Scientist: The target is a Nudix hydrolase domain-containing protein from Pseudomonadota: MTPPVQPGAILVGVGVIILRDGRVLLGERAGAHGAGTWALPGGHLEFGETVADCARREALEETGLVLHDIAPAPYASDVFADAGQHYVTLFVTAQATGTPAVLEPAKCLGWTWCRWSDLPGPLFAPLQSLHASGFVPAGTA

The starting binder is a 115-residue nanobody: QVQLQESGGGLVQPGGSLRLSCAASGSTSSILYMGWYRQPPGKQREWVATILKNGRAAYADSVKGRFAISRDNAKNTVYLQMNDLKPEDTAVYYCNAKLEIGRSWGQGTQVTVSS

This is the structural model for those sequences.
Amino acid sequence: MTPPVQPGAILVGVGVIILRDGRVLLGERAGAHGAGTWALPGGHLEFGETVADCARREALEETGLVLHDIAPAPYASDVFADAGQHYVTLFVTAQATGTPAVLEPAKCLGWTWCRWSDLPGPLFAPLQSLHASGFVPAGTA
Amino acid sequence: QVQLQESGGGLVQPGGSLRLSCAASGSTSSILYMGWYRQPPGKQREWVATILKNGRAAYADSVKGRFAISRDNAKNTVYLQMNDLKPEDTAVYYCNAKLEIGRSWGQGTQVTVSS
Repeated sequence: MTPPVQPGAILVGVGVIILRDGRVLLGERAGAHGAGTWALPGGHLEFGETVADCARREALEETGLVLHDIAPAPYASDVFADAGQHYVTLFVTAQATGTPAVLEPAKCLGWTWCRWSDLPGPLFAPLQSLHASGFVPAGTA
Repeated sequence: QVQLQESGGGLVQPGGSLRLSCAASGSTSSILYMGWYRQPPGKQREWVATILKNGRAAYADSVKGRFAISRDNAKNTVYLQMNDLKPEDTAVYYCNAKLEIGRSWGQGTQVTVSS
């Protein structure tokens, strides 16, 4: 007998592809869901936020970076059956000023600038989905 | 434990200005960053601005260029200068502080923009 798949609410997250010198900013997840995987800065889209507002808020709060030139990127849809969650992740690209810092150490072990063609593994599922889709951020080839 | 107290709300005409204050007390060294949210009538609470200890800040698009968040680290106080106020800025404004676990919230201060 297979475990039941929970019918869950579909949740919306935002992932922020922060670009600098041909690289993207990734962090190793800590704590709860997806610990030990590599992910973009980001989080839940809160009620009333635009996608860009969510990106600005999450990037500042997690990394200390101030974003500019925010642009849409593709989305991903990921089911986390073990947690009973289904996320649609809206990605944006952005430039940023400042030096990244770990401002929420319970959630992130550190930030690293990575080449898109040579990402660390394992990737957090939404980022894995985006990468596997063939998307390439501008200026990172 | 961190306690937050907002002040500075009131009634103002469109195009006017207000300055909100949020004083933090208690275990203030445990605060990672602070910010403002607002709850318009009949709507859910929405993000307005966040400020880090080093003074870097980010703003919702709806207030960018009109609002400025600042902090006085010696007083553990965060301010929100609100200029060119519009009727859609009418809300209860809540200060918050992010702690290592969870957030602390103030009780809110009412801002009403009407002619």

Where does it sit?

Colleague: It covers helical target residues, including Asp53, Arg56, Arg57, Leu60 and Glu61, and the loop from Leu103 to Lys107. The binder's Tyr33, Thr50 and Arg103, one from each CDR, converge on target Glu61. Numbering runs sequentially along each chain, with no antibody scheme. All structures and binding changes here are computed predictions, not lab measurements.

Scientist: Binder Lys98 grazes target Glu104, and binder Arg103 forms a salt bridge with target Glu61. What happens to binding with K98R/R103G?

Colleague: It is predicted to weaken, so the start remains our reference, the best design so far. Arg98 bridges to target Glu104 but sits near the like-charged Lys107, while Gly103 makes no steady contact. Losing the Glu61 bridge may outweigh the gain.

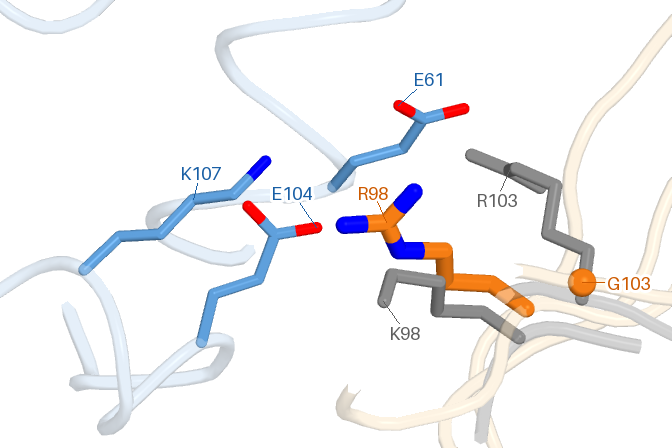
K98R/R103G near target Glu61, Glu104 and Lys107, with old side chains gray, new ones orange and target residues blue. Throughout, dashed lines are the polar contacts of just the one model drawn; the description keeps to bonds found in a majority of the models.

Scientist: Binder Glu100 has no steady contact, and Lys98 only brushes target Glu104. What does K98R/E100L do to the strength of the complex?

Colleague: It strengthens it in the prediction, and this design becomes the reference. Arg98 forms a salt bridge with target Glu104, and Leu100 rests against target Pro105. Either the charge pair or the nonpolar contact could be responsible, or both.

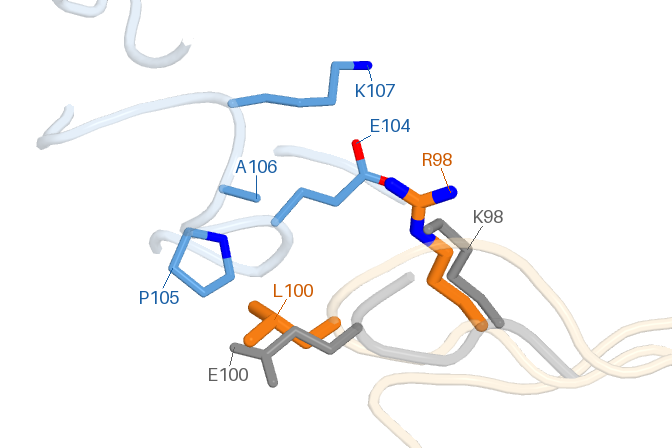
K98R/E100L beside target Glu104, Pro105, Ala106 and Lys107.

Scientist: Binder Tyr33 lies against target Glu61 and Glu104 and hydrogen-bonds to both. What does Y33R do to binding?

Colleague: It weakens predicted binding sharply. No reliable pose emerges, so there are no contacts to interpret. A positive charge looks attractive beside two glutamates, but perhaps a flexible arginine cannot replace the flat ring.

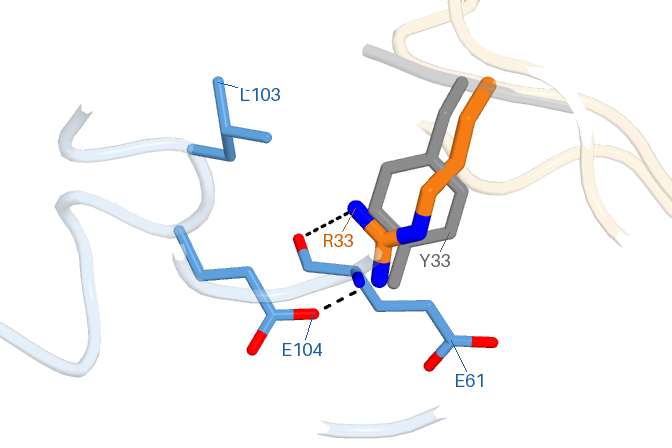
Y33R with target Glu61, Leu103 and Glu104.

Scientist: Is Y33R/R56I likely to hurt the interaction? Besides that tyrosine, it replaces binder Arg56, which hydrogen-bonds to the backbone of target Gly64.

Colleague: Yes, it is expected to hurt badly. Arg33 forms salt bridges with both glutamates, while Ile56 skims target Leu60, Gly64 and Val66. Binder Trp47 gains contact with target Arg56, but binder Thr50 stops packing against Glu61. Charge pairing alone seems insufficient here.

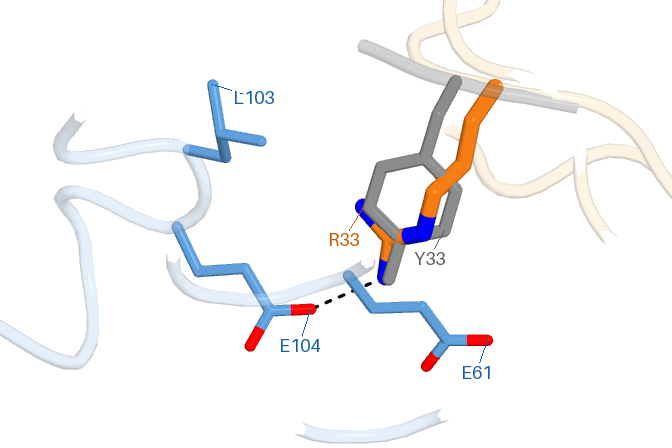
The Y33R mutation of this pair, near target Glu61, Leu103 and Glu104.

Scientist: Binder Ala58 rests on target Leu60, and binder Leu100 on target Pro105. What happens if we go with A58G/L100I?

Colleague: Modelled binding gets much weaker. Gly58 hardly reaches Leu60, Ile100 has no steady contact, and binder Arg56 loses its bond to target Gly64. Removing a methyl group and moving a branch point probably loosen two nonpolar contacts, though their shares can't be separated.

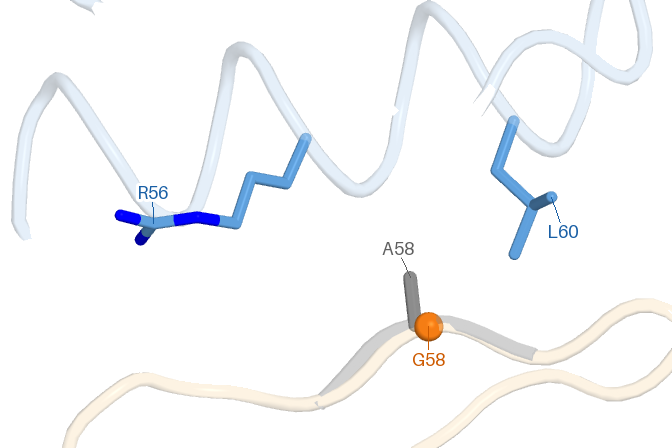
A58G beside target Arg56 and Leu60.

Scientist: Y33V/L100V replaces the binder's ring against the glutamates and its leucine against Pro105. What does that do to the complex?

Colleague: It is predicted to weaken it greatly. Val33 touches only target Glu61, and Val100 has no lasting contact. Binder Thr50 loses its packing and hydrogen bond with Glu61, although Arg98 gains a bridge there. Valine may be too short at either position.

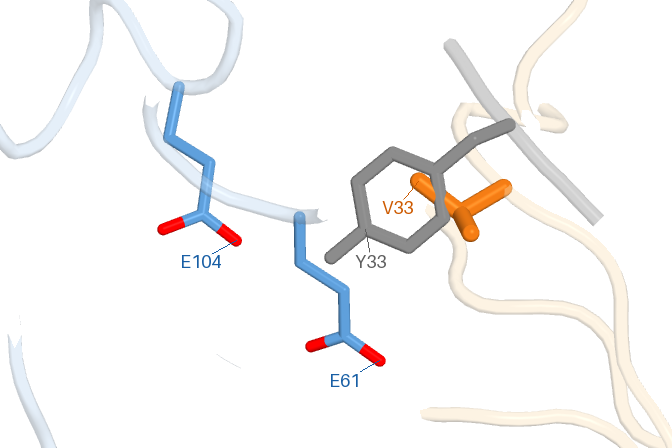
Y33V with target Glu61 and Glu104.

Scientist: Binder Arg98 pairs with target Glu104. What does R98F do to binding?

Colleague: Computed binding falls steeply, with no dependable pose. Phenylalanine cannot form the salt bridge, which suggests that a positive charge matters here.

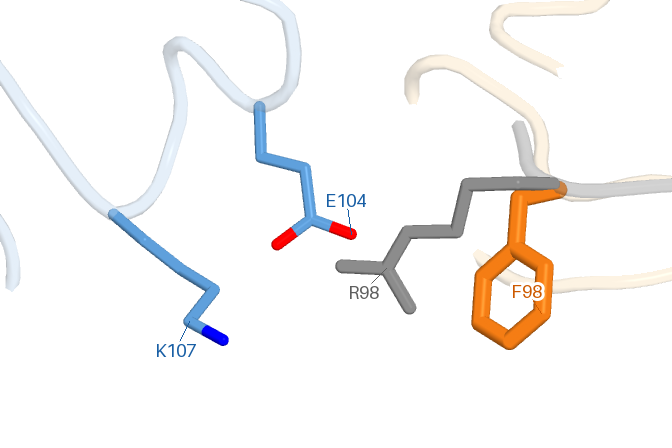
R98F laid onto the earlier design's pose, near target Glu104 and Lys107.

Scientist: Binder Thr50 nestles against target Leu60 and Glu61 and hydrogen-bonds to the latter. Is T50K likely to hurt?

Colleague: Yes, severely, according to the prediction. The binder can't be placed with confidence. My inference is that lysine is too long for this spot, despite its complementary charge.

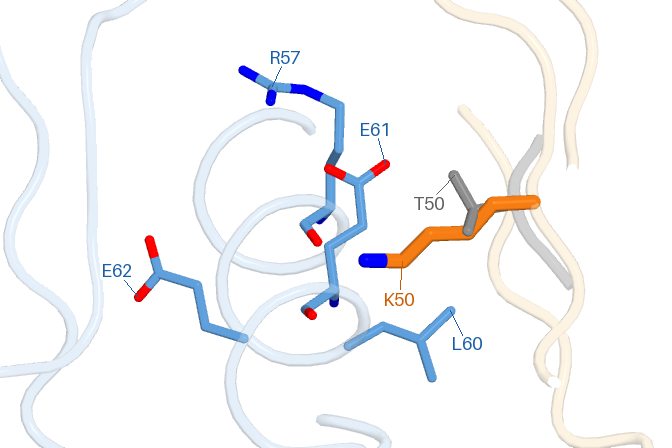
T50K laid onto the earlier design's pose, among target Arg57, Leu60, Glu61 and Glu62.

Scientist: Binder Leu32 lightly brushes target Leu103 and Pro105. What happens with L32I?

Colleague: Predicted binding is roughly unchanged, so the reference keeps leucine. Ile32 settles against target Leu103, but that contact apparently adds little.

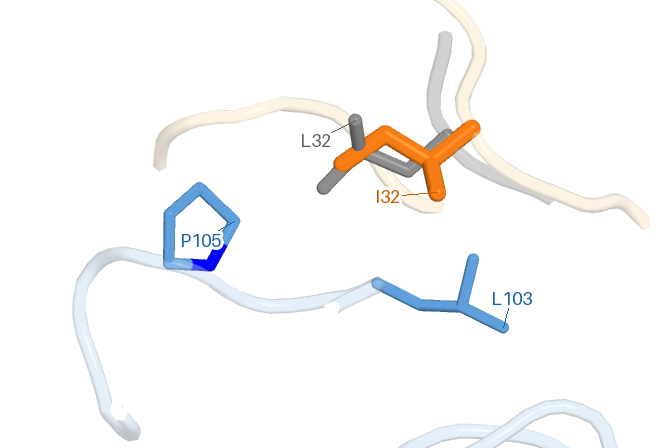
L32I beside target Leu103 and Pro105.

Scientist: Returning to binder Thr50, against target Leu60 and Glu61, what does T50S do to the strength of the complex?

Colleague: The modelled complex is far weaker. Ser50 keeps the hydrogen bond to Glu61 but loses the packing against both residues, and binder Tyr33 loses its own bond to Glu61. Threonine's methyl group seems to provide a fit that neither serine nor lysine matches.

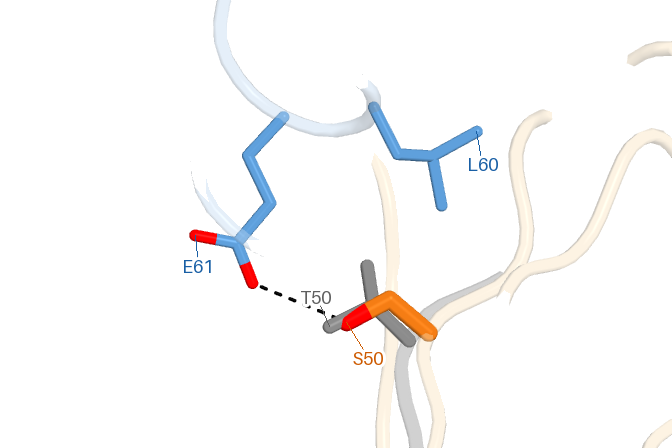
T50S with target Leu60 and Glu61.

Scientist: Binder Leu32 skims target Leu103 and Pro105, next to Tyr33 on the glutamates. What does L32Q/Y33R do to binding?

Colleague: It is expected to weaken it greatly, and the pose is too uncertain to read. Y33R alone does similar damage, so this says little about glutamine.

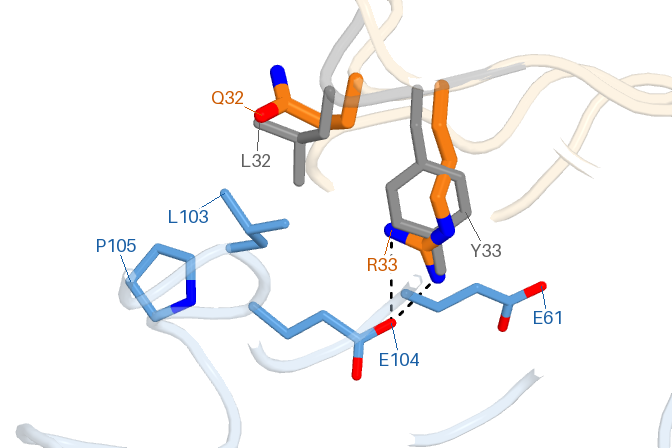
L32Q/Y33R near target Glu61, Leu103, Glu104 and Pro105.

Scientist: Is Y33R/R56A likely to hurt? It replaces the binder side chains bonded to the two glutamates and to the target's Gly64 backbone.

Colleague: Yes, the predicted loss is large. Arg33 bridges to both glutamates, and Ala56 scarcely reaches the target. Meanwhile, target Glu61 loses its contacts with binder Thr50 and its salt bridge with binder Arg103. Arg33 may be disturbing that glutamate's other partners.

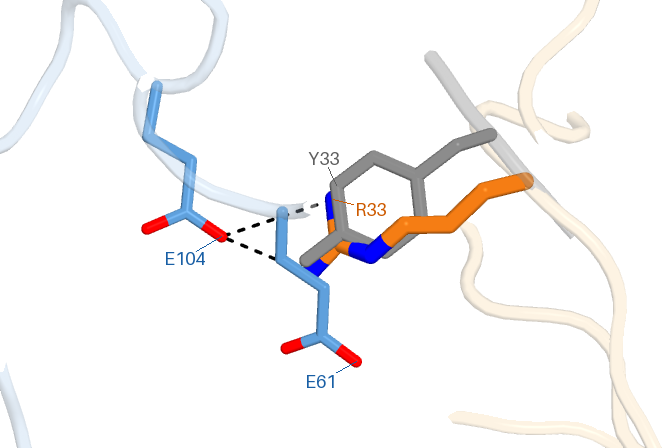
The Y33R mutation of this pair, beside target Glu61 and Glu104.

Scientist: Binder Ser30 has no steady contact, while Tyr33 gives the glutamates both packing and hydrogen bonds. What happens with S30T/Y33F?

Colleague: Predicted binding improves, making this the reference. Phe33 still lies against target Glu61 and Glu104 without the hydrogen bonds, and Thr30 makes no steady contact. The ring therefore seems to matter more than the hydroxyl, but the contacts don't explain the gain, and neither mutation can take sole credit.

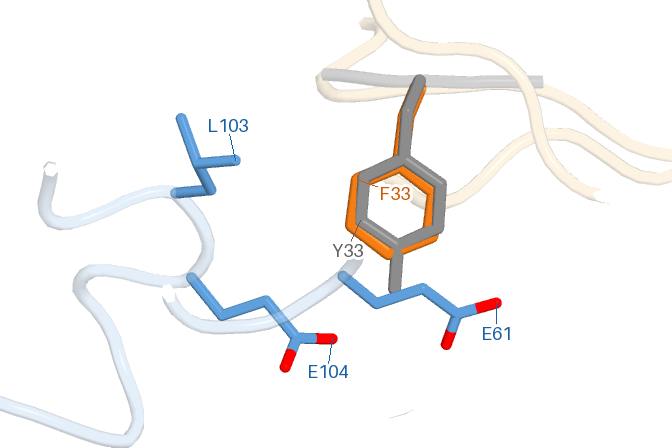
Y33F with target Glu61, Leu103 and Glu104.

Scientist: In this reference, binder Arg56 leans on target Val66 and hydrogen-bonds to the backbone of target Thr97. What does R56V do to the complex?

Colleague: It strengthens the modelled complex, and the reference takes it on. Val56 only grazes target Leu60, Gly64 and Val66, so the contacts offer no clear reason. A compact nonpolar residue may suit this largely nonpolar patch. Isoleucine and alanine appear here only alongside Y33R, which obscures their own effects.

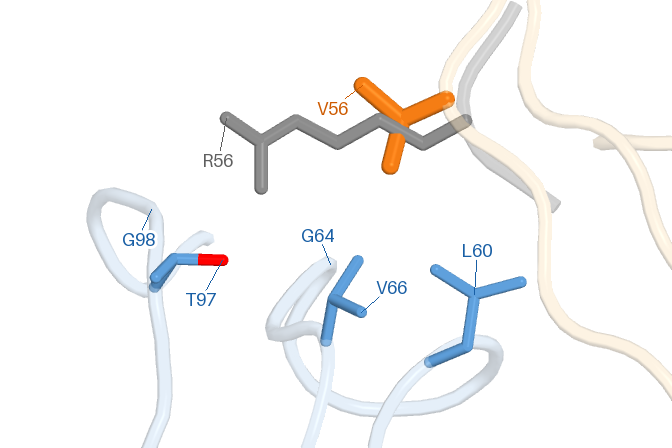
R56V near target Leu60, Gly64, Val66, Thr97 and Gly98.

Scientist: Binder Ala57 just reaches target Leu60 and Val66, and binder Arg103 still pairs with target Glu61. What does A57V/R103G do to binding?

Colleague: It weakens computed binding drastically, leaving no trustworthy pose, and the reference stands. Both designs containing R103G fare worse, which points to the lost salt bridge, though Val57 could contribute.

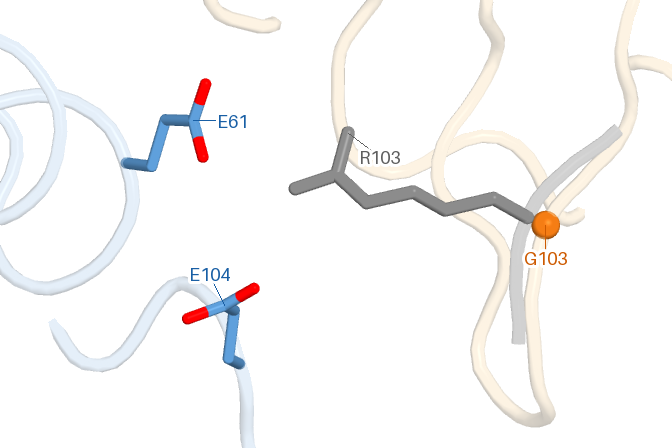
R103G laid onto the earlier design's pose, near target Glu61 and Glu104.

Scientist: Which design is best overall?

Colleague: The one carrying S30T/Y33F/R56V/K98R/E100L, which has a confidently modelled interface and is predicted to bind far better than the start: QVQLQESGGGLVQPGGSLRLSCAASGSTSTILFMGWYRQPPGKQREWVATILKNGVAAYADSVKGRFAISRDNAKNTVYLQMNDLKPEDTAVYYCNARLLIGRSWGQGTQVTVSS

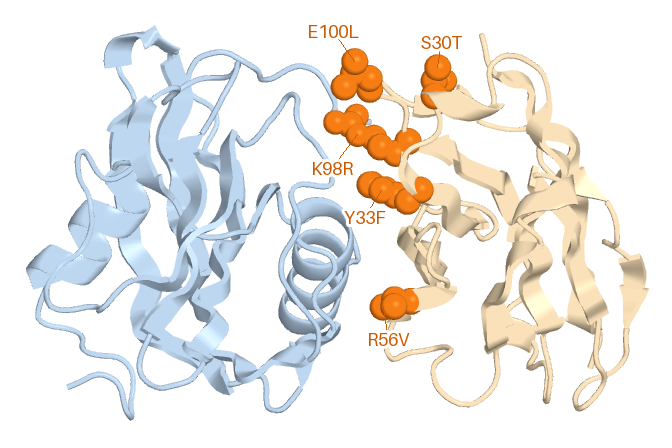
The whole final complex, with the target pale blue, the binder pale orange and side chains that differ from the start as orange spheres.

Scientist: So what does this target want from a binder?

Colleague: The predictions favor surrounding target Glu61 and Glu104 with both close packing and positive charge, each from particular binder positions. The packing comes from an aromatic ring at 33 and threonine at 50, which also hydrogen-bonds to Glu61. The charge comes from CDR3, with Arg98 pairing with Glu104 and Arg103 with Glu61.

Around that core, they favor nonpolar binder residues: Leu100 against target Pro105, Ala58 against target Leu60, and valine at 56. Binder Leu52 and the framework's Gln44, Trp47 and Asp61 also make contacts, though no mutation tests them.

The clearest things to avoid are arginine at 33, lysine or serine at 50, and phenylalanine at 98. Paired mutations also caution against valine at 33, isoleucine or valine at 100, and glycine at 58 or 103. At this acidic patch, an opposite charge appears to help only where the side chain's shape also fits.